User: What surface does this antibody Fv cover on its target, an SMI1-KNR4 cell-wall protein from Burkholderiales?

Target: MYDDLLPLKTPEKLLGNLKPVDAADLRRKHADLPDDYVSFLSRIGAGTIGRSQYSLYTGLVEPGFVYGDVPPQLAGVLLFGDDFQGFNAGFRTKTWEVVEIDPLDRRVHVAAPSFEAFIRNTIKNLL

Starting Fv: VH: DVQLVESGGGLVQPGGSRKLSCAASGFSIEAFSMHWVRQAPEMGLEWVAYIEYDGDEKYYGDTVKGRFTISRDNPKNTLFLQMTSLRSEDTAMYYCARDLSPLNWGNLPLAYWGQGTSVTVSS VL: NIMLTQSPSSLAVSAGERVTMSCKSTQSLYDEEYNQTALAWYQQKPGQSPKLLIYWASTRYSGVPDRFTGSGSGTDFTLTINSVQPEDLAVYYCHQILSNWTFGGGTKLEIK

Predicted complex (target, then binder):
């Protein structure tokens, strides 16, 4: 999975800043993680994508760690990244679909059916 | 609403000690790398200390290394700067600051700053 | 330690004018590990805390007006304000985040 992205991991390329995360550590914290997310973090890595264009976290973070008091619409959401401009993305853990969170009112919108769909579209838009 | 509120400043004699606090709200400091930056009266900014989001690594400016200790209490959502062997050149406004993104080990800028707390070291 | 030298130390311009200020580093700020330039710019208005303007040499932080432009690479960096506004009265600091995190001495901008 993601072997076609490996050419982008050279130092000058979009994914060159990403460092692999241990898959066992990720699953120890969250046993039910989607395979496409774990594969990306373990094979490609986490960190900053491109020149300051996207932050992919080293794991999942609860919304309360980022927002403080968490409104009910964020129940069951875990965050995996942001665009450095205030737009967080994460998983709705009931379905593992990807959502984005509006920074103004914290409204949740489905952004992609899976992490792979989300991250491939994000990479495509940054090339 | 991200807010950082520093406290614990005041007048201290040379050679004295003081512990500064930074109360965070609107986010959990556990997920972020946190910093102290100071500004002497009518002077520029000087970076003081940095603690990584996982709490394992701490870094200090050369002027304070060995005298200052950065720490945090994640359950209380509070960052600290323990200052010892204070000198007159430590007189400054002390700011705490949060970097741009959680759970990122890259070099990130300081996106949010507190209002500062004033420390005056005078005999 | 990486030293940053800002110039000029102060300047005064009329509203609507273009302003350019310099930040020079004693060594390259290119971070080979993260493939980015470890340089940020901050604005400090009188009586206020610093505010982030530009990071990674040229990326504007959210909410920063597009009249602010960061440029440069290696050791030479520039902050440009294309049409200065009265509210831009401040001291501007460059900041390197490559190693031991140092600030420049600042450039004070006054509006005539």
């Amino acid at each position: 999975m993601y072997d076609d992205l490996l050419p982008l991991k050279t130092p000058e390329k979009l994914l060159g800043n990403l460092k692999p995360v241990d898959a066992a550590d990720l699953r120890r914290k969250h046993a039910d993680l989607p395979d496409d997310y774990v594969s990306f973090l373990s094979r490609i890595g986490a960190g900053t994508i491109g020149r300051s264009q996207y932050s992919l976290y080293t794991g999942l973070v609860e919304p309360g760690f980022v927002y403080g008091d968490v409104p009910p619409q964020l129940a069951g959401v875990l965050l995996f990244g942001d665009d450095f401009q205030g737009f967080n993305a994460g998983f709705r853990t009931k379905t593992w679909e990807v959502v984005e969170i509006d920074p103004l009112d914290r409204r949740v919108h489905v952004a992609a059916p899976s992490f792979e769909a989300f991250i491939r579209n994000t990479i495509k838009n940054l090339l | 609403d991200v807010q950082l509120v520093e406290s614990g400043g005041g007048l201290v004699q040379p050679g004295g000690s003081r512990k500064l606090s930074c109360a965070a709200s609107g986010f959990s400091i556990e997920a972020f790398s946190m910093h102290w930056v100071r500004q002497a009266p009518e002077m520029g900014l000087e970076w003081v200390a940095y603690i990584e989001y996982d709490g394992d690594e701490k870094y200090y400016g050369d002027t304070v290394k060995g005298r200052f200790t950065i720490s945090r209490d994640n359950p209380k959502n509070t960052l600290f700067l323990q200052m010892t062997s204070l000198r007159s050149e430590d007189t400054a406004m002390y700011y705490c600051a949060r970097d741009l993104s959680p759970l990122n080990w890259g070099n990130l800028p300081l996106a949010y700053w507190g209002q500062g707390t004033s420390v005056t070291v005078s005999s | 330690n990486i030293m940053l030298t800002q110039s000029p130390s102060s300047l005064a311009v009329s509203a609507g004018e273009r302003v350019t200020m310099s930040c020079k580093s004693t060594q390259s700020l290119y971070d080979e590990e993260y493939n980015q330039t470890a340089l940020a710019w901050y604005q400090q208005k009188p009586g206020q805390s610093p505010k982030l303007l530009i990071y990674w040499a040229s990326t504007r932080y959210s909410g920063v007006p597009d009249r602010f432009t960061g440029s440069g690479s290696g050791t030479d960096f520039t902050l440009t304000i294309n049409s200065v506004q009265p509210e831009d009265l401040a001291v501007y600091y460059c900041h390197q985040i490559l190693s031991n995190w140092t600030f420049g001495g600042g450039t004070k901008l006054e509006i005539k």

Advisor: It covers a hydrophobic patch formed by Y57, V61 and the helical F65 and V66, and extends over polar S55 and D82 to the loop carrying F84 and Q85. The heavy chain (HC) takes the helix and the centre, while the light chain (LC) reaches N17, K19, S52, F84 and Q85. Binder residues carry HC or LC, the rest are the target's, and numbering is sequential along each chain. All structures and binding effects here are computed, not measured, and may be mistaken.

User: Trial 1 is HC F27->H/HC N104->D. Should I prioritize it when choosing which binders to make?

Advisor: No, predicted binding falls. In the starting design, HC F27 in CDR-H1 rests against V66, and HC N104 in CDR-H3 hydrogen-bonds to T48 and S55. The variant has no reliable placement, and this trial cannot separate the two mutations.

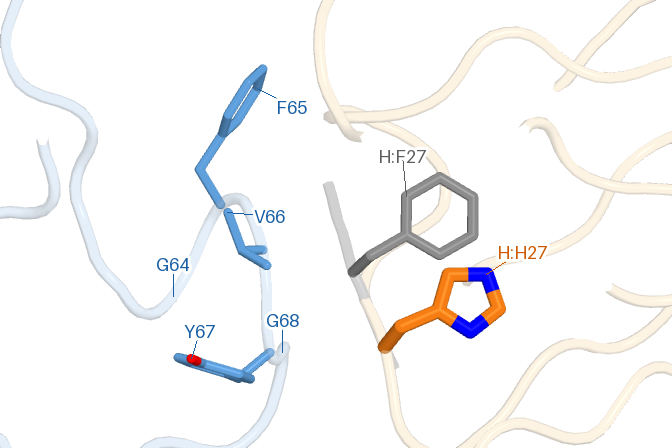
HC F27->H near target F65, V66 and G68, with the old side chain gray, the new one orange and target residues blue. Throughout, dashed lines are the polar contacts of just the one model drawn; only those that persist from model to model count as bonds in the text.

User: For trial 2, explain what LC S62->L does to binding.

Advisor: It leaves predicted binding about unchanged. Both residues at this CDR-L2 position touch Q85 and hydrogen-bond to it through their backbone, which may explain the tolerance. The starting design remains the current lead.

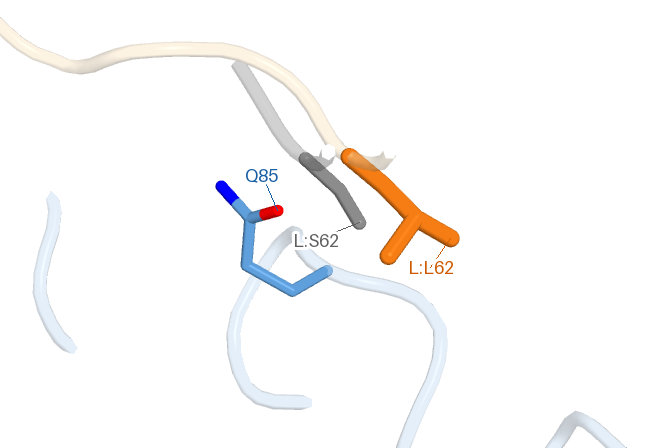
LC S62->L beside target Q85.

User: Trial 3, true or false: HC G26->W/HC F27->S/HC A31->M binds less tightly than the current lead.

Advisor: True, it is predicted to bind less tightly. In the current lead these CDR-H1 residues follow the helix: HC G26 pairs backbones with G68, HC F27 meets V66, and HC A31 meets F65. Enlarging two small residues while removing a ring may spoil that fit, though the new contacts are uncertain.

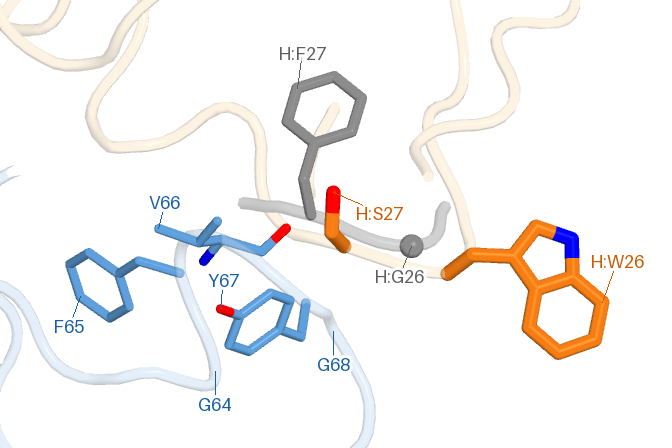
HC G26->W/HC F27->S overlaid on the earlier pose, near target F65, V66 and G68.

User: Is trial 4, HC Y53->L/HC S101->N/LC Y61->I, an upgrade or a downgrade for binding?

Advisor: A predicted downgrade. Beforehand, HC Y53 in CDR-H2 hydrogen-bonds to T58, HC S101 in CDR-H3 bonds to S55 and D82, and LC Y61 in CDR-L2 grazes F84 and Q85. The variant cannot be placed with confidence, and no single mutation can be blamed.

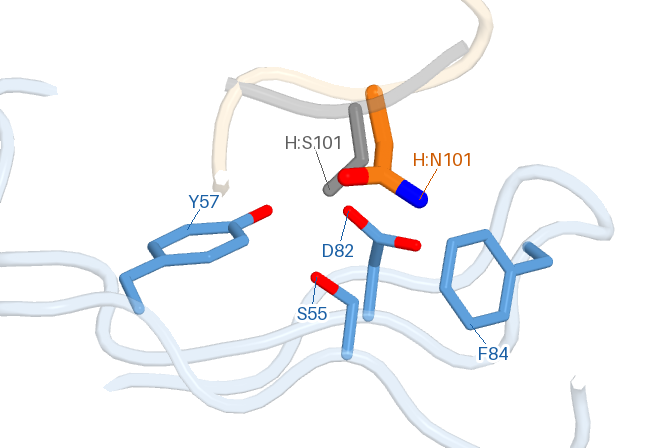
HC S101->N overlaid on the earlier pose, near target S55, D82 and F84.

User: How does HC L110->M, trial 5, affect the thermodynamic favourability of binding?

Advisor: It goes up in the prediction, making this the current lead. Neither leucine nor methionine at this CDR-H3 position keeps a lasting contact with the target, so the contacts do not explain the gain.

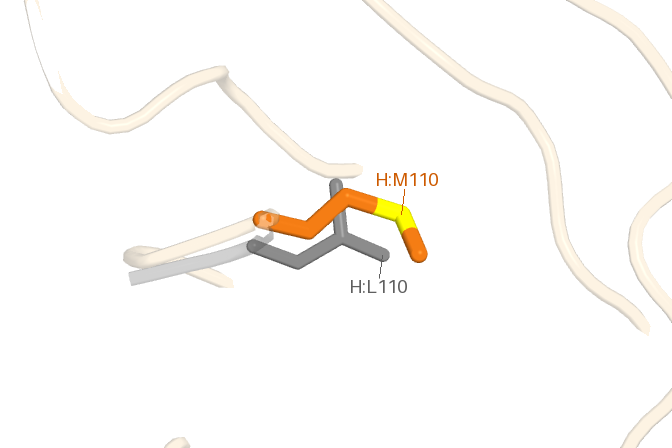
HC L110->M, with no target residue close enough to draw.

User: Should I prioritize trial 6, HC N104->D alone?

Advisor: No, deprioritize it; modelled binding falls. Asparagine hydrogen-bonds to T48 and S55, while the aspartate variant has no dependable pose. Aspartate is similar in shape, but its side chain cannot donate a hydrogen bond and its charge is costly to bury. Either could account for the loss.

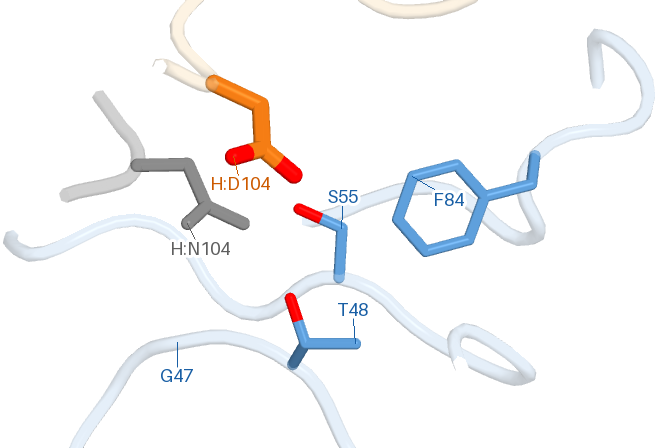
HC N104->D near target T48, S55 and F84.

User: Explain what HC F27->V does to binding in trial 7.

Advisor: It greatly impairs predicted binding. The phenylalanine lies against V66, and with valine the complex is no longer clearly defined. Valine is also hydrophobic, so the ring's reach or its support of CDR-H1 probably matters.

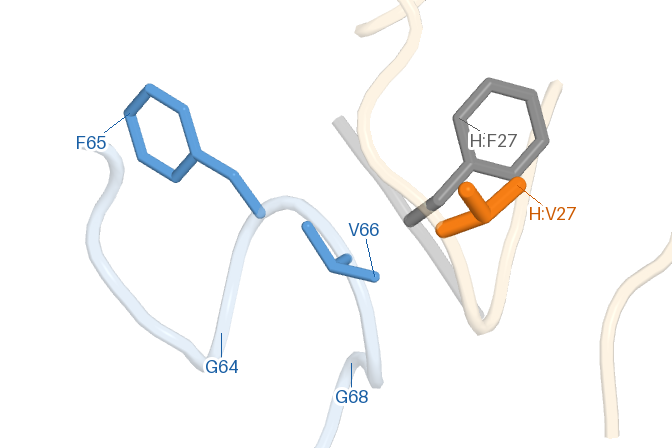
HC F27->V overlaid on the earlier pose, near target F65, V66 and G68.

User: Trial 8, true or false: HC S101->N alone binds less tightly than the current lead.

Advisor: True, and by a wide predicted margin. The serine bonds to S55 and D82 while tucked against F84. No trustworthy pose emerges with asparagine, which suggests that this site has room for a hydroxyl but not a larger amide.

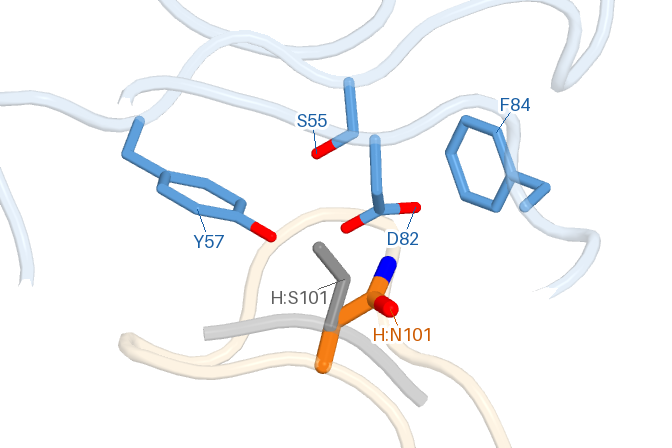
HC S101->N among target S55, Y57, D82 and F84.

User: Is trial 9, HC L100->I/LC N35->G/LC Q36->N, an upgrade or a downgrade?

Advisor: A computed upgrade, and all three mutations join the current lead. HC I100 keeps leucine's contact with F84. In CDR-L1, LC G35 keeps the backbone bond to N17 but no longer packs against it, and LC N36 brushes R51 where glutamine brushed N17, T48, G50 and S52. These small shifts do not reveal the source of the gain.

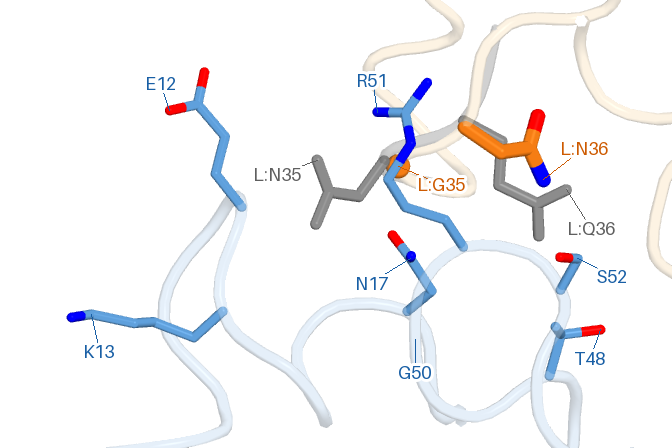
LC N35->G/LC Q36->N near target N17, T48, R51 and S52.

User: How is the favourability of binding affected by HC E30->S in trial 10?

Advisor: It is predicted to drop sharply. This CDR-H1 glutamate lies against F65, and the serine variant's position is unresolved. Glutamate's methylene groups can cover an aromatic ring, so serine may simply be too short.

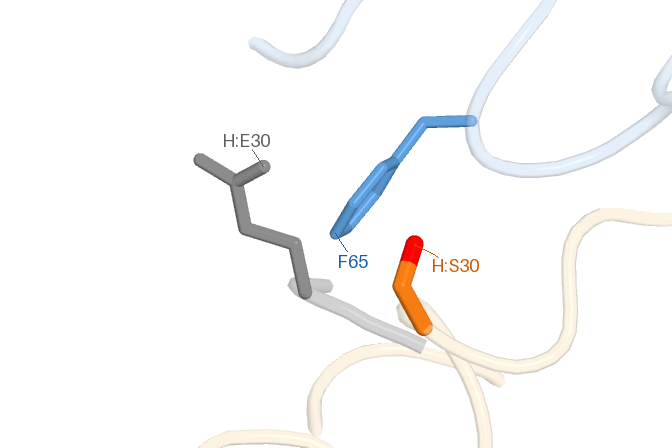
HC E30->S beside target F65.

User: Should I prioritize LC Y61->R, trial 11?

Advisor: No, expected binding falls steeply. Tyrosine only skims F84 and Q85, but arginine finds no stable contact at all. Elsewhere, HC F27 loses V66, LC G35 loses its bond to N17, and LC W56 loses T48, suggesting a shift across the interface.

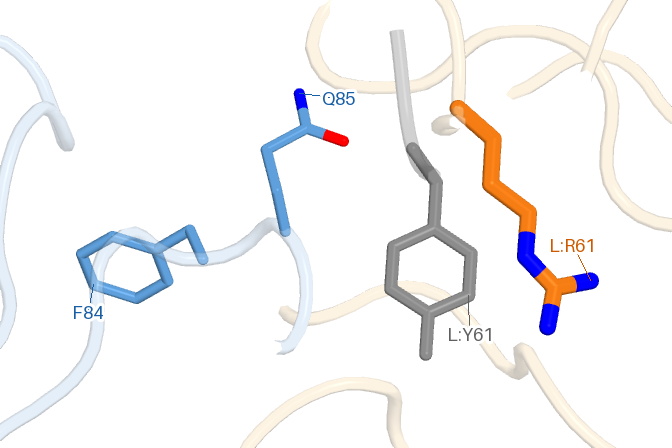
LC Y61->R near target F84 and Q85.

User: For trial 12, explain what LC S62->L does to the current lead.

Advisor: Here it impairs predicted binding. Leucine keeps its own backbone bond to Q85, but loses the packing and a bond that serine now makes to the Q85 backbone. HC G26, HC F27 and HC Y53 also let go of G68, V66 and T58. New contacts, HC P102 with V66, HC L103 with F65 and LC N36 with S52, apparently do not compensate. A mutation that is neutral in one background can be costly in another.

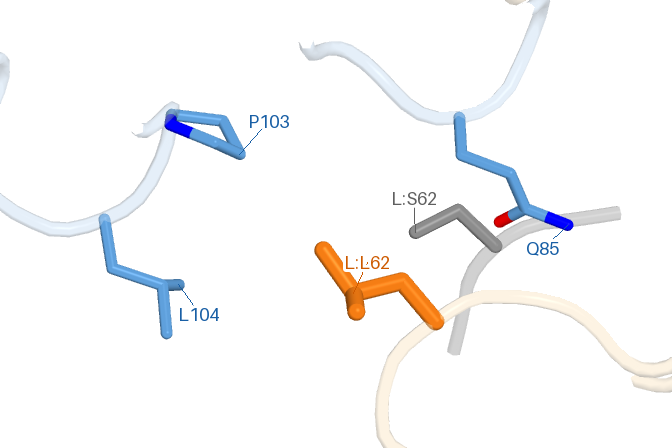
LC S62->L near target Q85, P103 and L104.

User: Trial 13, true or false: HC P102->L/LC S62->L binds less tightly than the current lead.

Advisor: True, far less tightly by prediction. HC P102 in CDR-H3 sits against Y57 and LC S62 holds Q85, whereas the variant has no reliable arrangement. LC S62->L is already unfavourable here, and losing the proline may add to the cost.

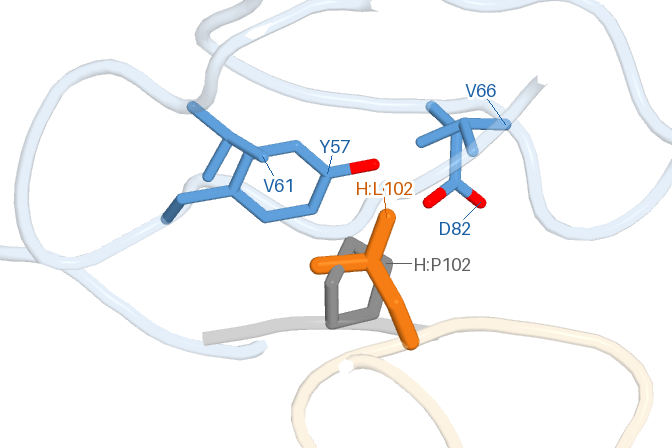
HC P102->L near target Y57, V61 and V66.

User: Is trial 14, HC L103->F/LC Y55->Q, an upgrade or a downgrade?

Advisor: A predicted upgrade, and it becomes the current lead. In CDR-H3, HC F103 keeps Y57 and V61 and reaches F65, giving up G59 and a backbone bond with T58. In the framework, LC Q55 bonds to the F84 backbone, replacing tyrosine's contacts with S52, F84 and Q85.

Elsewhere, LC E33 gains a bond to N17, LC N36 gains one to S52, and LC Y61 settles against Q85, while HC Y53, HC S101 and HC N104 lose bonds to T58, S55 and T48, respectively. A ring plausibly suits the aromatic patch, but neither mutation is tested alone.

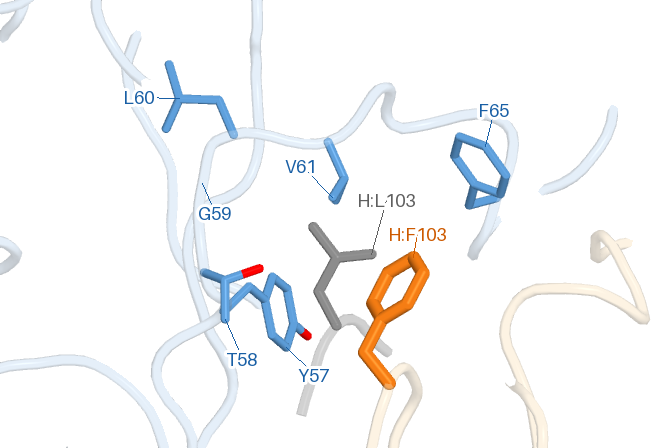
HC L103->F near target Y57, V61 and F65.

User: In trial 15, how does LC Y61->R affect the favourability of binding in this background?

Advisor: Computed favourability goes up, and the mutation is carried forward. Arginine keeps tyrosine's contact with Q85 and adds a hydrogen bond to the F84 backbone. The contrast with trial 11 suggests that the trial 14 pair positions this residue to reach the loop.

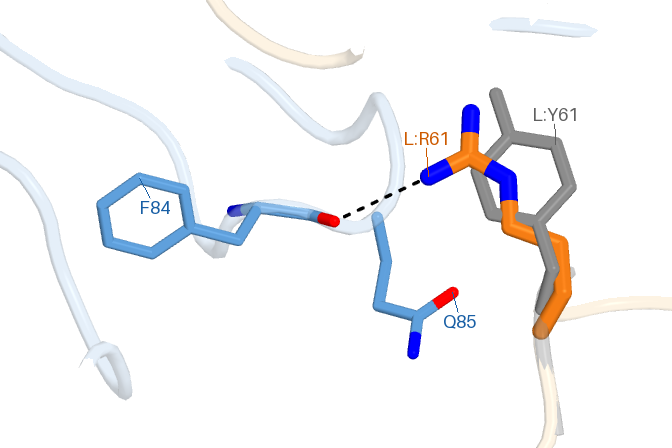
LC Y61->R beside target F84 and Q85.

User: Should I prioritize trial 16, HC I100->L/LC G35->N/LC Q55->Y?

Advisor: No, predicted binding falls a long way. In the current lead HC I100 meets F84, LC G35 grazes R51, and LC Q55 bonds to the F84 backbone; the variant's contacts are uncertain. All three mutations restore starting residues, which may no longer suit their neighbours. Tyrosine might crowd LC R61, for example, but that effect is not isolated.

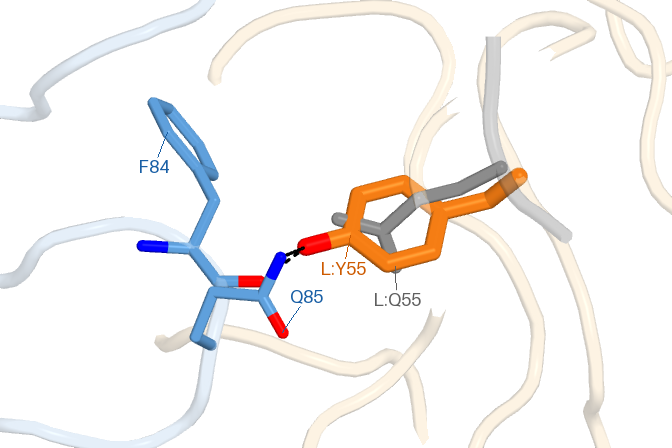
LC Q55->Y near target F84 and Q85.

User: Explain what HC P102->L alone does in trial 17.

Advisor: It impairs modelled binding, so the current lead stays. Leucine keeps the Y57 contact and adds V66, so the contacts do not explain the decline. Proline's rigidity may help hold CDR-H3 in shape.

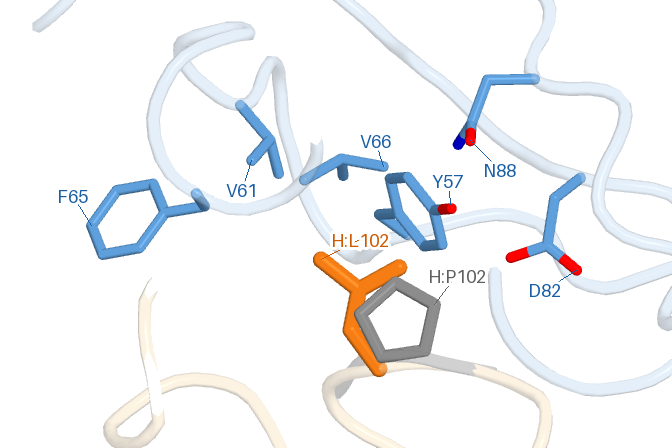
HC P102->L near target Y57, F65 and V66.

User: Which design comes out best overall?

Advisor: The trial 15 design, predicted to bind far better than the start, with a confidently modelled interface. It carries HC L100->I/HC L103->F/HC L110->M and LC N35->G/LC Q36->N/LC Y55->Q/LC Y61->R.

Final Fv: VH: DVQLVESGGGLVQPGGSRKLSCAASGFSIEAFSMHWVRQAPEMGLEWVAYIEYDGDEKYYGDTVKGRFTISRDNPKNTLFLQMTSLRSEDTAMYYCARDISPFNWGNLPMAYWGQGTSVTVSS VL: NIMLTQSPSSLAVSAGERVTMSCKSTQSLYDEEYGNTALAWYQQKPGQSPKLLIQWASTRRSGVPDRFTGSGSGTDFTLTINSVQPEDLAVYYCHQILSNWTFGGGTKLEIK

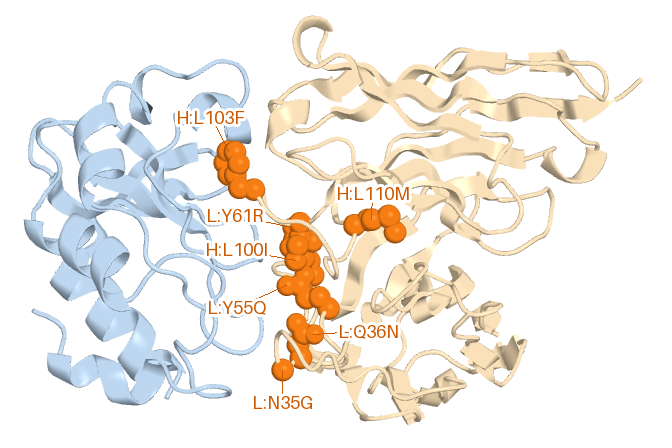
The whole final complex, with the target pale blue, the binder pale orange and side chains that differ from the start as orange spheres.

User: What does this target want from a binder?

Advisor: The predictions favor hydrophobic cover over Y57, V61, F65 and V66, supplied by the rings of HC F27 and HC F103, the long side chain of HC E30 and a rigid HC P102. In the centre they favor a small hydroxyl at HC S101 for D82 and a neutral amide at HC N104 for S55, with aliphatic HC I100 and HC L108 against F84. Methionine is preferred at HC 110, despite having no lasting target contact.

At F84 and Q85, they favor polar partners: LC Q55 and LC R61 for the F84 backbone, and LC S62 for Q85. The arginine helps only once HC F103 and LC Q55 are present, so those are best kept together, as is the set of HC I100, LC G35 and LC N36. The predictions argue against shortening HC F27 or HC E30, enlarging HC S101, making HC N104 acidic, or putting leucine at HC 102 or LC 62.